Substitutions in a nanobody designed against acylphosphatase

Target, a bacterial acylphosphatase: MTRRARVAADHRPEAVPNSTDEKNLSVPVRAYRVTGRVQGVGFRWFTSRAAKELGVSGTVYNHSDGSVRVHARGALALLDQLETIIARGPVAGKVEAVERVEPSQTVKADGFRIQRTP

Starting nanobody, numbered sequentially along the chain: QVQLVESGGGLVQAGDSLTLSCAASGRTSSIKYVGWFRQHPGKEREFVASILASFGATYYADSVKGRFTISRDDVKNMVYLQMNSLKPEDTAVYYCAATDRVISTLSPDGFDYWGQGTQVTVSS

Folding the sequences together gives this model.
Amino acid sequence: MTRRARVAADHRPEAVPNSTDEKNLSVPVRAYRVTGRVQGVGFRWFTSRAAKELGVSGTVYNHSDGSVRVHARGALALLDQLETIIARGPVAGKVEAVERVEPSQTVKADGFRIQRTP
Amino acid sequence: QVQLVESGGGLVQAGDSLTLSCAASGRTSSIKYVGWFRQHPGKEREFVASILASFGATYYADSVKGRFTISRDDVKNMVYLQMNSLKPEDTAVYYCAATDRVISTLSPDGFDYWGQGTQVTVSS
């Protein structure tokens, strides 16, 4: 079991609602700010491959502050696995922290993509 | 096709350890997930532990975290479940399961190949 580098955020909010639209909105979503030597080391490709293997939707992109940002949508157990993989990171990188942050974009159930830096 | 055969079940006392083995044969190179499930008398199968083949990431049900360890030996096509500090509530039939598909959940529906099960009984 690979140990996570750092998790700064509290537990995720409780999912609620029970309608079709509310069920789609209630599917867990997490956002991460990943810091360390994480840009230019294959981190986005590494994350995308892991998310696709897990069936997790979302995006990953480099941020101007030097971090990598991840938005991920899926079952909590699969998001937990993705978080563990992200904390380990690719061989060329060195993850110093994985912080759960508030999502800054909507995540659709349409696969996982590498996004250009906004 | 993939065939899975569990072994290592038995009767033990609370506090004991036991190792379950799952031997995989057939077209095993395409397997993406291997997991252990268990079925208590009169209940549905429930998730115990999984390992993602490509990344080696493991995941555990809350009820077994810290006591159970899943591992694999790719050369022998074996997956193991080391069960320590066993409790009477761990009594169940344990199944090895696998899939070669991408899954969006760790429920039984996400797994295509199943072993026959091996009984674990933990007496108090």
């Amino acid at each position: 079991m690979t140990r996570r580098a750092r998790v700064a955020a509290d537990h995720r909010p409780e999912a609620v609602p029970n309608s079709t639209d509310e069920k789609n909105l209630s599917v867990p979503v997490r956002a991460y700010r990943v810091t360390g030597r994480v840009q230019g080391v294959g981190f986005r490709w590494f994350t995308s491959r892991a998310a696709k293997e897990l069936g997790v939707s979302g995006t990953v992109y480099n941020h101007s502050d030097g971090s990598v940002r991840v938005h991920a949508r899926g079952a909590l157990a699969l998001l937990d696995q993705l978080e563990t993989i992200i904390a380990r990171g690719p061989v060329a990188g060195k993850v110093e922290a994985v912080e759960r942050v508030e999502p800054s974009q909507t995540v659709k159930a349409d696969g996982f993509r590498i996004q250009r830096t906004p | 096709q993939v065939q899975l055969v569990e072994s290592g079940g038995g009767l033990v006392q609370a506090g004991d350890s036991l190792t379950l083995s799952c031997a995989a044969s057939g077209r095993t190179s395409s397997i993406k997930y291997v997991g252990w499930f268990r079925q208590h008398p009169g209940k549905e199968r429930e998730f115990v532990a999984s390992i993602l083949a490509s990344f080696g990431a493991t995941y555990y049900a809350d009820s077994v975290k810290g006591r159970f360890t899943i591992s694999r030996d790719d050369v022998k096509n074996m997956v193991y479940l080391q069960m320590n500090s066993l409790k009477p509530e761990d009594t169940a039939v344990y199944y090895c399961a696998a899939t070669d598909r991408v899954i969006s959940t760790l429920s039984p529906d996400g797994f295509d190949y199943w072993g026959q099960g091996t009984q674990v009984t933990v007496s108090s």

All structures and binding effects described here are computed, not measured.

1. Ala57Met changes a CDR2 residue of the binder that rests against target Ile85. If this were the only difference from the starting design, would binding remain the same? Prediction: No, it would decrease sharply. The variant has no reliable binding position, perhaps because methionine is too long for the space beside the target helix. The starting design remains the current lead.

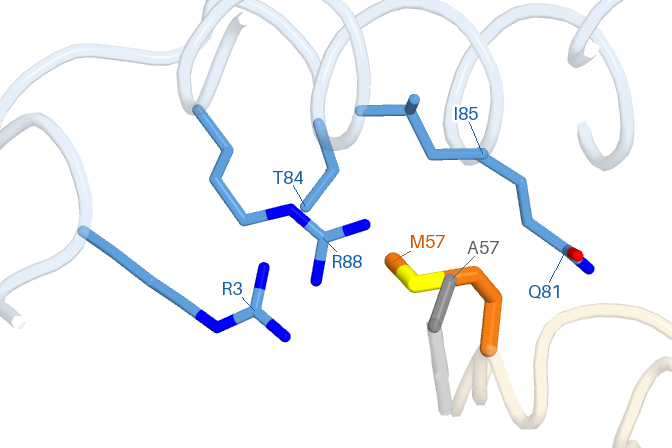
Ala57Met near target Gln81, Thr84, Ile85 and Arg88, with the old side chain gray, the new one orange and target residues blue. Here and below, any dashes link polar atoms that lie close in one sampled model; some don't hold up in repeat predictions, and the text doesn't count them.

2. Binder Phe55 lies against target Phe46, Arg49, Ala50 and Ile85 and makes a backbone hydrogen bond to Arg88, while binder Ser104 grazes target Ala75 and Leu78. Does Phe55Glu + Ser104Gln favour binding or disfavour it? Prediction: Strongly disfavours it. No convincing complex forms, and the pair is dropped. Putting a charge against a largely nonpolar patch is a plausible cause, though the two substitutions cannot be separated.

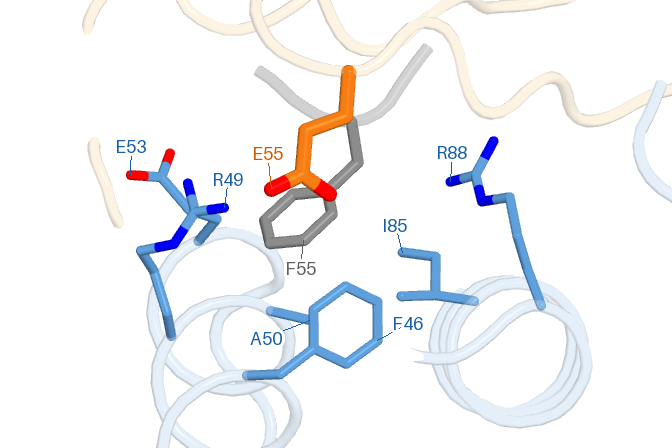
Phe55Glu, overlaid on the earlier pose, with target Phe46, Arg49, Ala50 and Ile85.

3. Ser107, in the binder's CDR3, has no consistent contact with the target. How would Ser107Ala change the interaction? Prediction: It would strengthen it. The binder shifts its position, but Ala107 has no consistent partner either, so the contacts do not explain the gain. This variant becomes the current lead.

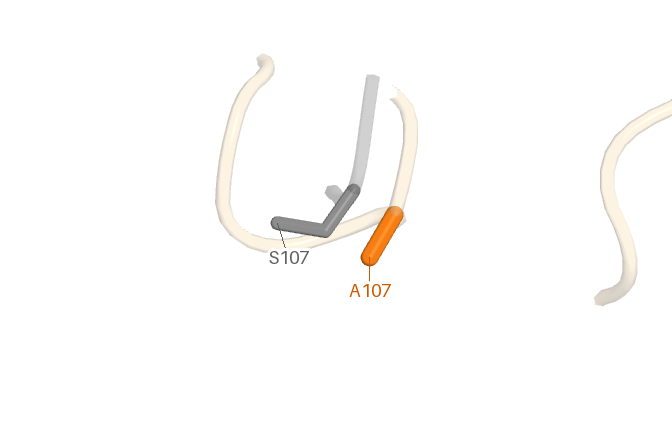
Ser107Ala, with no target residue close enough to draw.

4. In the current lead, Tyr59 of CDR2 lies across target Ala77, Asp80 and Gln81 and hydrogen-bonds to Asp80. What is the effect of Tyr59Glu on binding? Prediction: Very unfavourable; binding suffers badly. The variant cannot be placed reliably and is set aside. Glutamate removes the aromatic surface and brings a negative charge near target Asp80, which probably repels it.

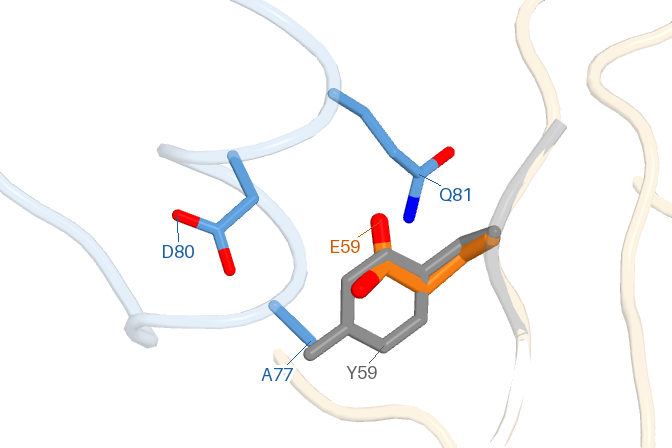
Tyr59Glu, overlaid on the earlier pose, with target Ala77, Asp80 and Gln81.

5. Ser50Gly + Phe55Arg replaces a binder serine that brushes target Gln81 and the ring that now covers target Phe46, Arg49, Ala50, Glu53 and Ile85. Would this variant bind better or worse than the current lead? Prediction: Far worse; binding drops. No dependable pose emerges, and neither substitution is kept. Arginine may fit poorly beside target Arg49, and glycine may loosen the base of CDR2; either could be responsible.

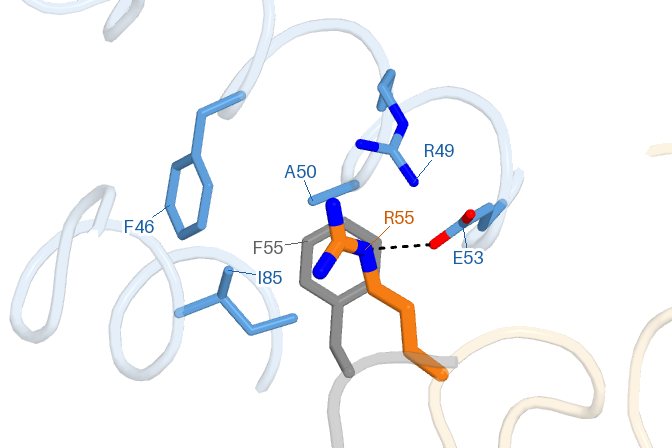
Phe55Arg with target Phe46, Arg49, Ala50, Glu53 and Ile85.

6. Binder Thr58 just reaches target Gln81, and binder Leu106 lightly touches target Ala77, Leu78 and Gln81. If Thr58Ala + Leu106Ala were the only difference from the current lead, would binding remain the same? Prediction: No, it would fall steeply. The variant lacks a well-defined binding position and is discarded. Such faint contacts hardly explain the loss, although one or both side chains may help hold the binder's loops in shape.

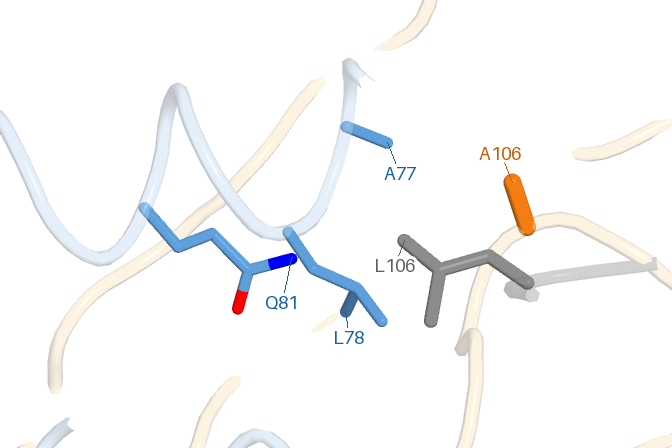
Leu106Ala, overlaid on the earlier pose, with target Ala77, Leu78 and Gln81.

7. Tyr59Val replaces the binder ring that spans target Ala77, Asp80 and Gln81. Does it favour binding or disfavour it? Prediction: Disfavours it heavily. No trustworthy complex results, so Tyr59 stays. Valine is nonpolar, but it is probably too short to cover this stretch of helix, and its side chain cannot hydrogen-bond to target Asp80.

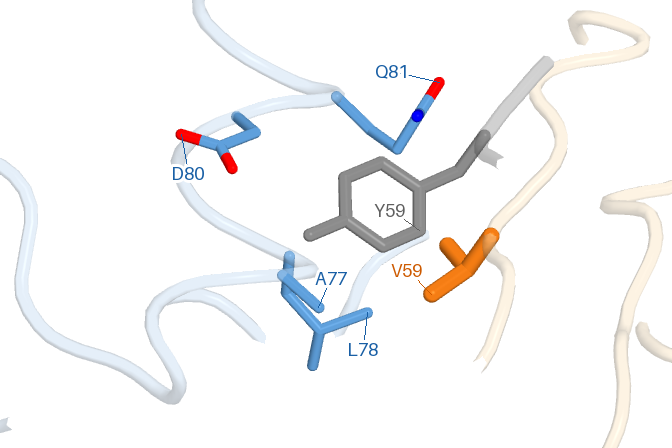
Tyr59Val with target Ala77, Leu78, Asp80 and Gln81.

8. Tyr33, in the binder's CDR1, makes only glancing contact with target Leu54, Leu78 and Gln81. How would Tyr33Trp change the interaction? Prediction: It would weaken it greatly. The binder no longer finds a clear position, and the substitution is dropped. The broad, rigid double ring of tryptophan may crowd this part of the interface.

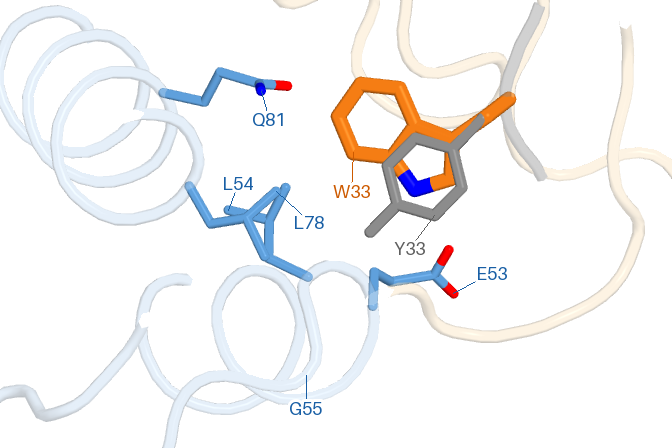
Tyr33Trp, overlaid on the earlier pose, with target Leu54, Leu78 and Gln81.

9. Binder Tyr33 skims target Leu54, Leu78 and Gln81, while binder Leu52 sits against target Glu53 and Leu54. How would you characterise the effect of Tyr33Leu + Leu52Phe? Prediction: Unfavourable; binding suffers severely. There is no reliable pose, and the current lead stands. Phenylalanine may be too bulky at position 52, or leucine may lack the reach and polar tip useful at 33; this step cannot tell which.

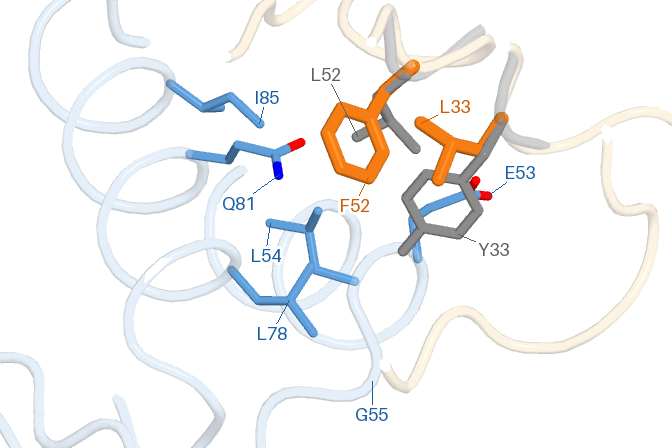
Tyr33Leu + Leu52Phe, overlaid on the earlier pose, with target Glu53, Leu54, Leu78 and Gln81.

10. Tyr33Val + Ser104Phe changes two binder residues that graze target Leu78, the tyrosine also brushing Leu54 and Gln81. If you ordered this variant, should you expect better or worse binding than from the current lead? Prediction: Much worse. It has no convincing placement and is not carried forward. Valine might leave a gap, or phenylalanine might collide with the target where serine fits.

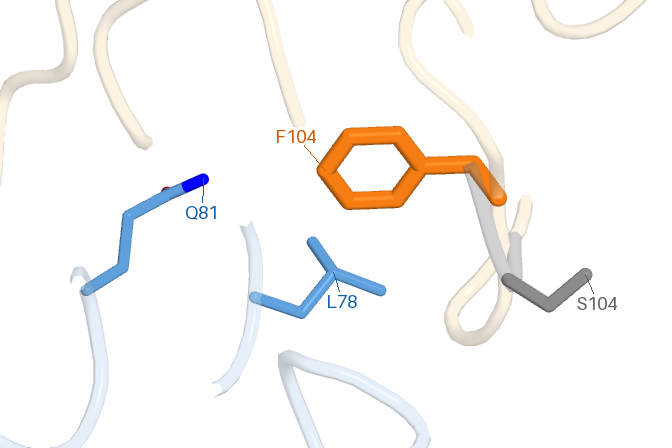
Ser104Phe, overlaid on the earlier pose, with target Leu78 and Gln81.

11. Binder Tyr59 covers target Ala77, Asp80 and Gln81, with a hydrogen bond to Asp80. If Tyr59Asn were the only change, would binding remain the same? Prediction: No, it would decrease greatly. No dependable complex appears, and tyrosine is retained. Asparagine can donate a hydrogen bond, yet it fares as poorly as glutamate and valine, suggesting that the length and flat surface of tyrosine matter.

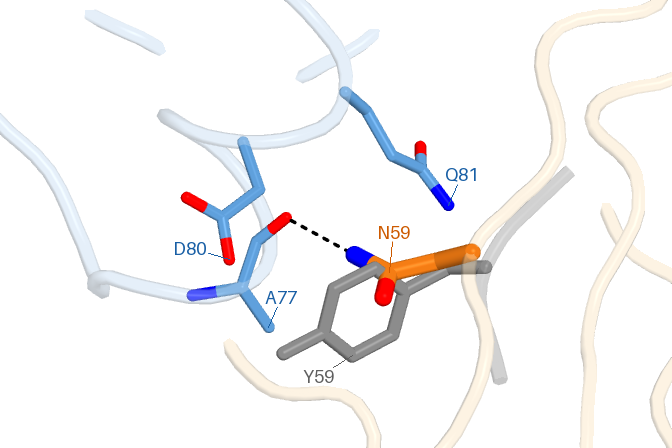
Tyr59Asn with target Ala77, Asp80 and Gln81.

12. Ser54, in the binder's CDR2, hydrogen-bonds to target Glu53. Does Ser54Thr favour binding or disfavour it? Prediction: Disfavours it. Threonine keeps the hydrogen bond and adds packing against Glu53, so the contacts do not account for the decline. Its extra methyl group may strain the loop. Serine stays.

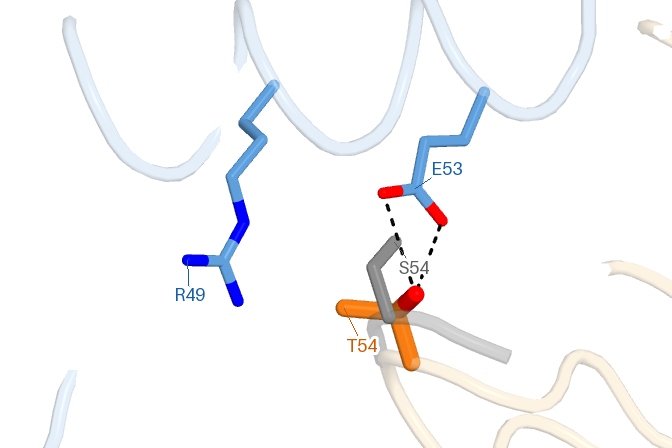
Ser54Thr with target Arg49 and Glu53.

13. Binder Tyr33 lightly touches target Leu54, Leu78 and Gln81, and binder Thr105 just reaches target Leu78. How would Tyr33Arg + Thr105Glu change the interaction? Prediction: It would strengthen it. Arg33 hydrogen-bonds to target Gln81, while Glu105 still only grazes Leu78. As the binder shifts, its Lys32 gains a salt bridge with target Glu53 and its Ala57 meets target Gln81, though its Tyr59 loses the hydrogen bond to target Asp80. Arginine's long reach and polar tip plausibly help, but neither substitution is tested alone. Both enter the current lead.

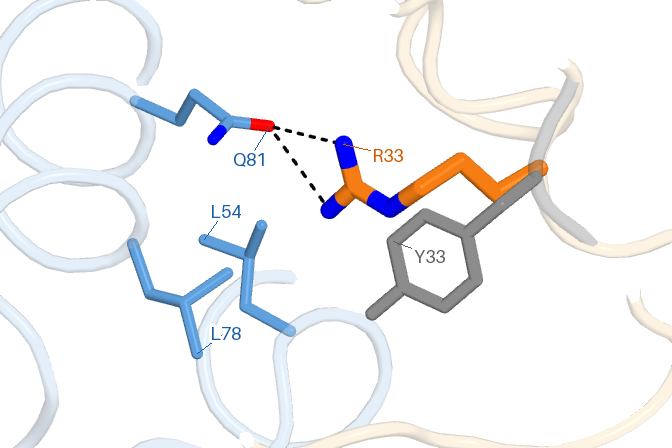
Tyr33Arg, with the old binder overlaid on the new pose, near target Leu54, Leu78 and Gln81.

14. Binder Arg33 now hydrogen-bonds to target Gln81, and binder Phe55 rests on target Phe46, Arg49, Ala50, Glu53 and Ile85. What is the effect of Arg33Lys + Phe55Tyr? Prediction: Highly unfavourable; binding suffers. Although both substitutions are conservative, no reliable pose remains, and they are dropped. Lysine may not reproduce arginine's hydrogen bond, or the tyrosine hydroxyl may find no room in the patch.

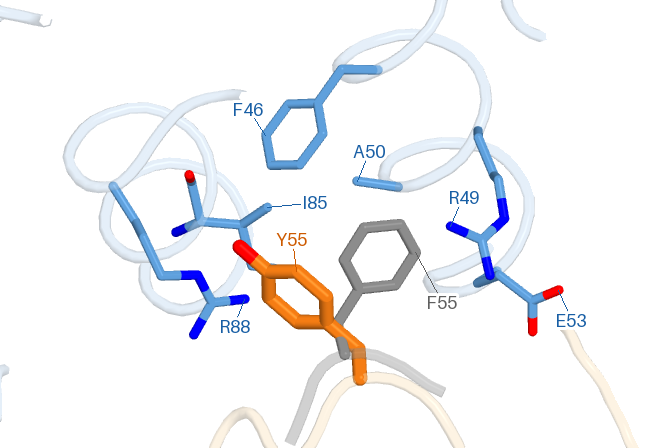
Phe55Tyr, overlaid on the earlier pose, with target Phe46, Arg49, Ala50, Glu53 and Ile85.

15. Ala57Val changes the binder residue that now sits against target Gln81 and Ile85. Would this variant bind better or worse than the current lead? Prediction: Far better; binding improves. Valine keeps both contacts and also reaches target Thr84. The pose adjusts, and binder Tyr59 regains its hydrogen bond to target Asp80. A compact branched side chain seems to fill space that alanine leaves empty, whereas methionine, tried in the starting design, may overfill it. This variant becomes the current lead.

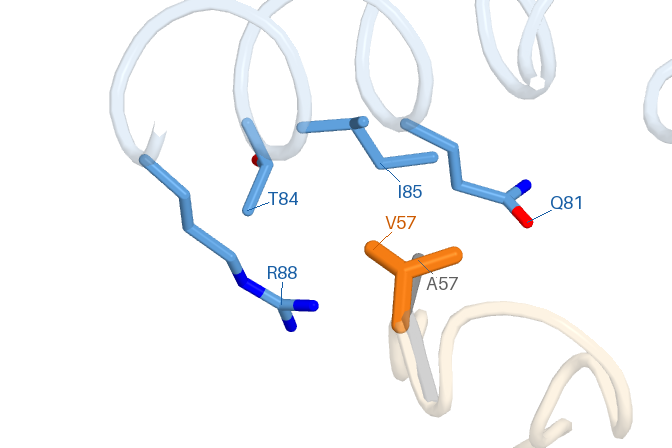
Ala57Val with target Gln81, Thr84, Ile85 and Arg88.

16. Val102, in the binder's CDR3, skims target Lys52, Glu53, Leu54 and Gly55. If Val102Thr were the only difference from the current lead, would binding remain the same? Prediction: Yes, about the same. Threonine makes the same light contacts, probably because its shape resembles valine's. The binder shifts and loses the salt bridge from its Lys32 to target Glu53, at little apparent cost. Val102 is retained.

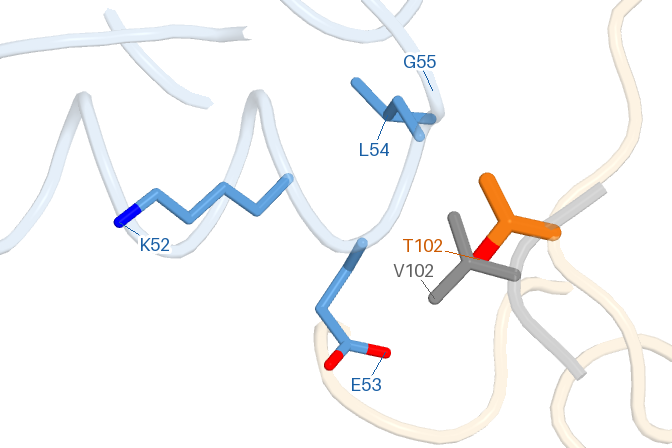
Val102Thr with target Lys52, Glu53, Leu54 and Gly55.

17. Binder Phe55 nestles among target Phe46, Arg49, Ala50, Glu53 and Ile85, with a backbone hydrogen bond to Arg88. Does Phe55Leu favour binding or disfavour it? Prediction: Strongly disfavours it. The binder moves, and Leu55 ends up against target Gly36 and Glu96, away from the original patch. Binder Lys32 loses its salt bridge to target Glu53, and binder Ser54 its packing there. Nonpolar character alone seems insufficient without the aromatic ring, and Phe55 stays.

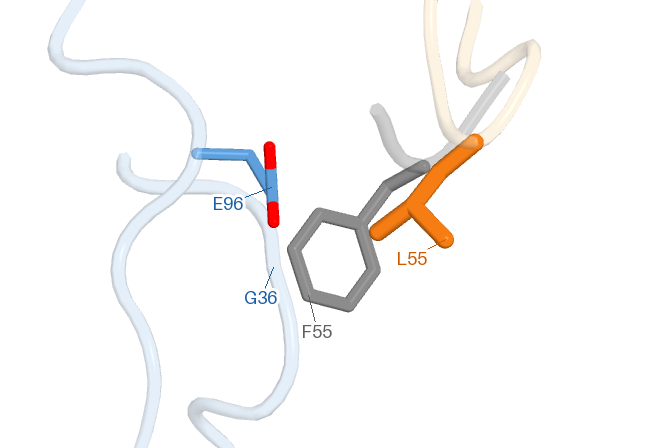
Phe55Leu, with the old binder overlaid on the new pose, near target Gly36 and Glu96.

The best design overall comes from step 15 and carries Tyr33Arg + Ala57Val + Thr105Glu + Ser107Ala. It is predicted to bind far better than the starting nanobody, with a confidently modelled interface.

Final sequence: QVQLVESGGGLVQAGDSLTLSCAASGRTSSIKRVGWFRQHPGKEREFVASILASFGVTYYADSVKGRFTISRDDVKNMVYLQMNSLKPEDTAVYYCAATDRVISELAPDGFDYWGQGTQVTVSS

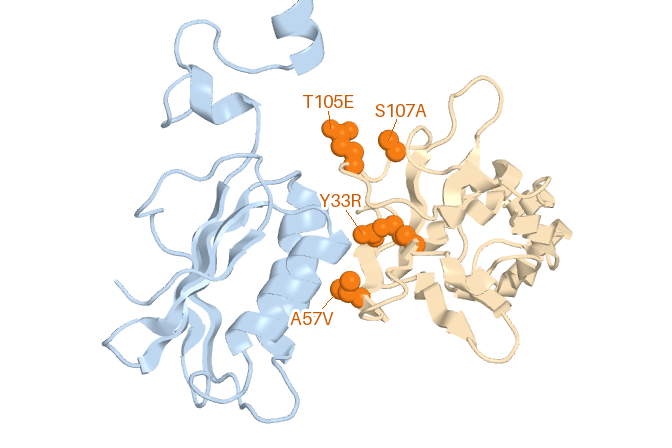
The whole final complex, with the target pale blue, the binder pale orange and the side chains that differ from the start as orange spheres.

The predictions favour a binder that lays CDR2 across the target's helices. At binder position 55 they favour phenylalanine, covering target Phe46, Arg49, Ala50, Glu53 and Ile85. Position 57 does best with compact, nonpolar valine against target Gln81, Thr84 and Ile85. Position 59 prefers tyrosine, which spans target Ala77, Asp80 and Gln81 and hydrogen-bonds to Asp80. At position 54, serine suits target Glu53 better than threonine does.

Around this core, binder Leu52 and Leu106 rest on target Leu54 and Ala77 respectively, and binder Arg33 hydrogen-bonds to target Gln81, although its predicted benefit is seen only together with binder Glu105. The salt bridge from binder Lys32 appears less critical, position 102 tolerates threonine, and Ala107 helps without any consistent contact.

The predictions argue against leucine at binder position 55, small or acidic replacements for Tyr59, methionine at 57 and tryptophan at 33. Charged residues or tyrosine at 55 also look risky, though that evidence comes only from paired substitutions.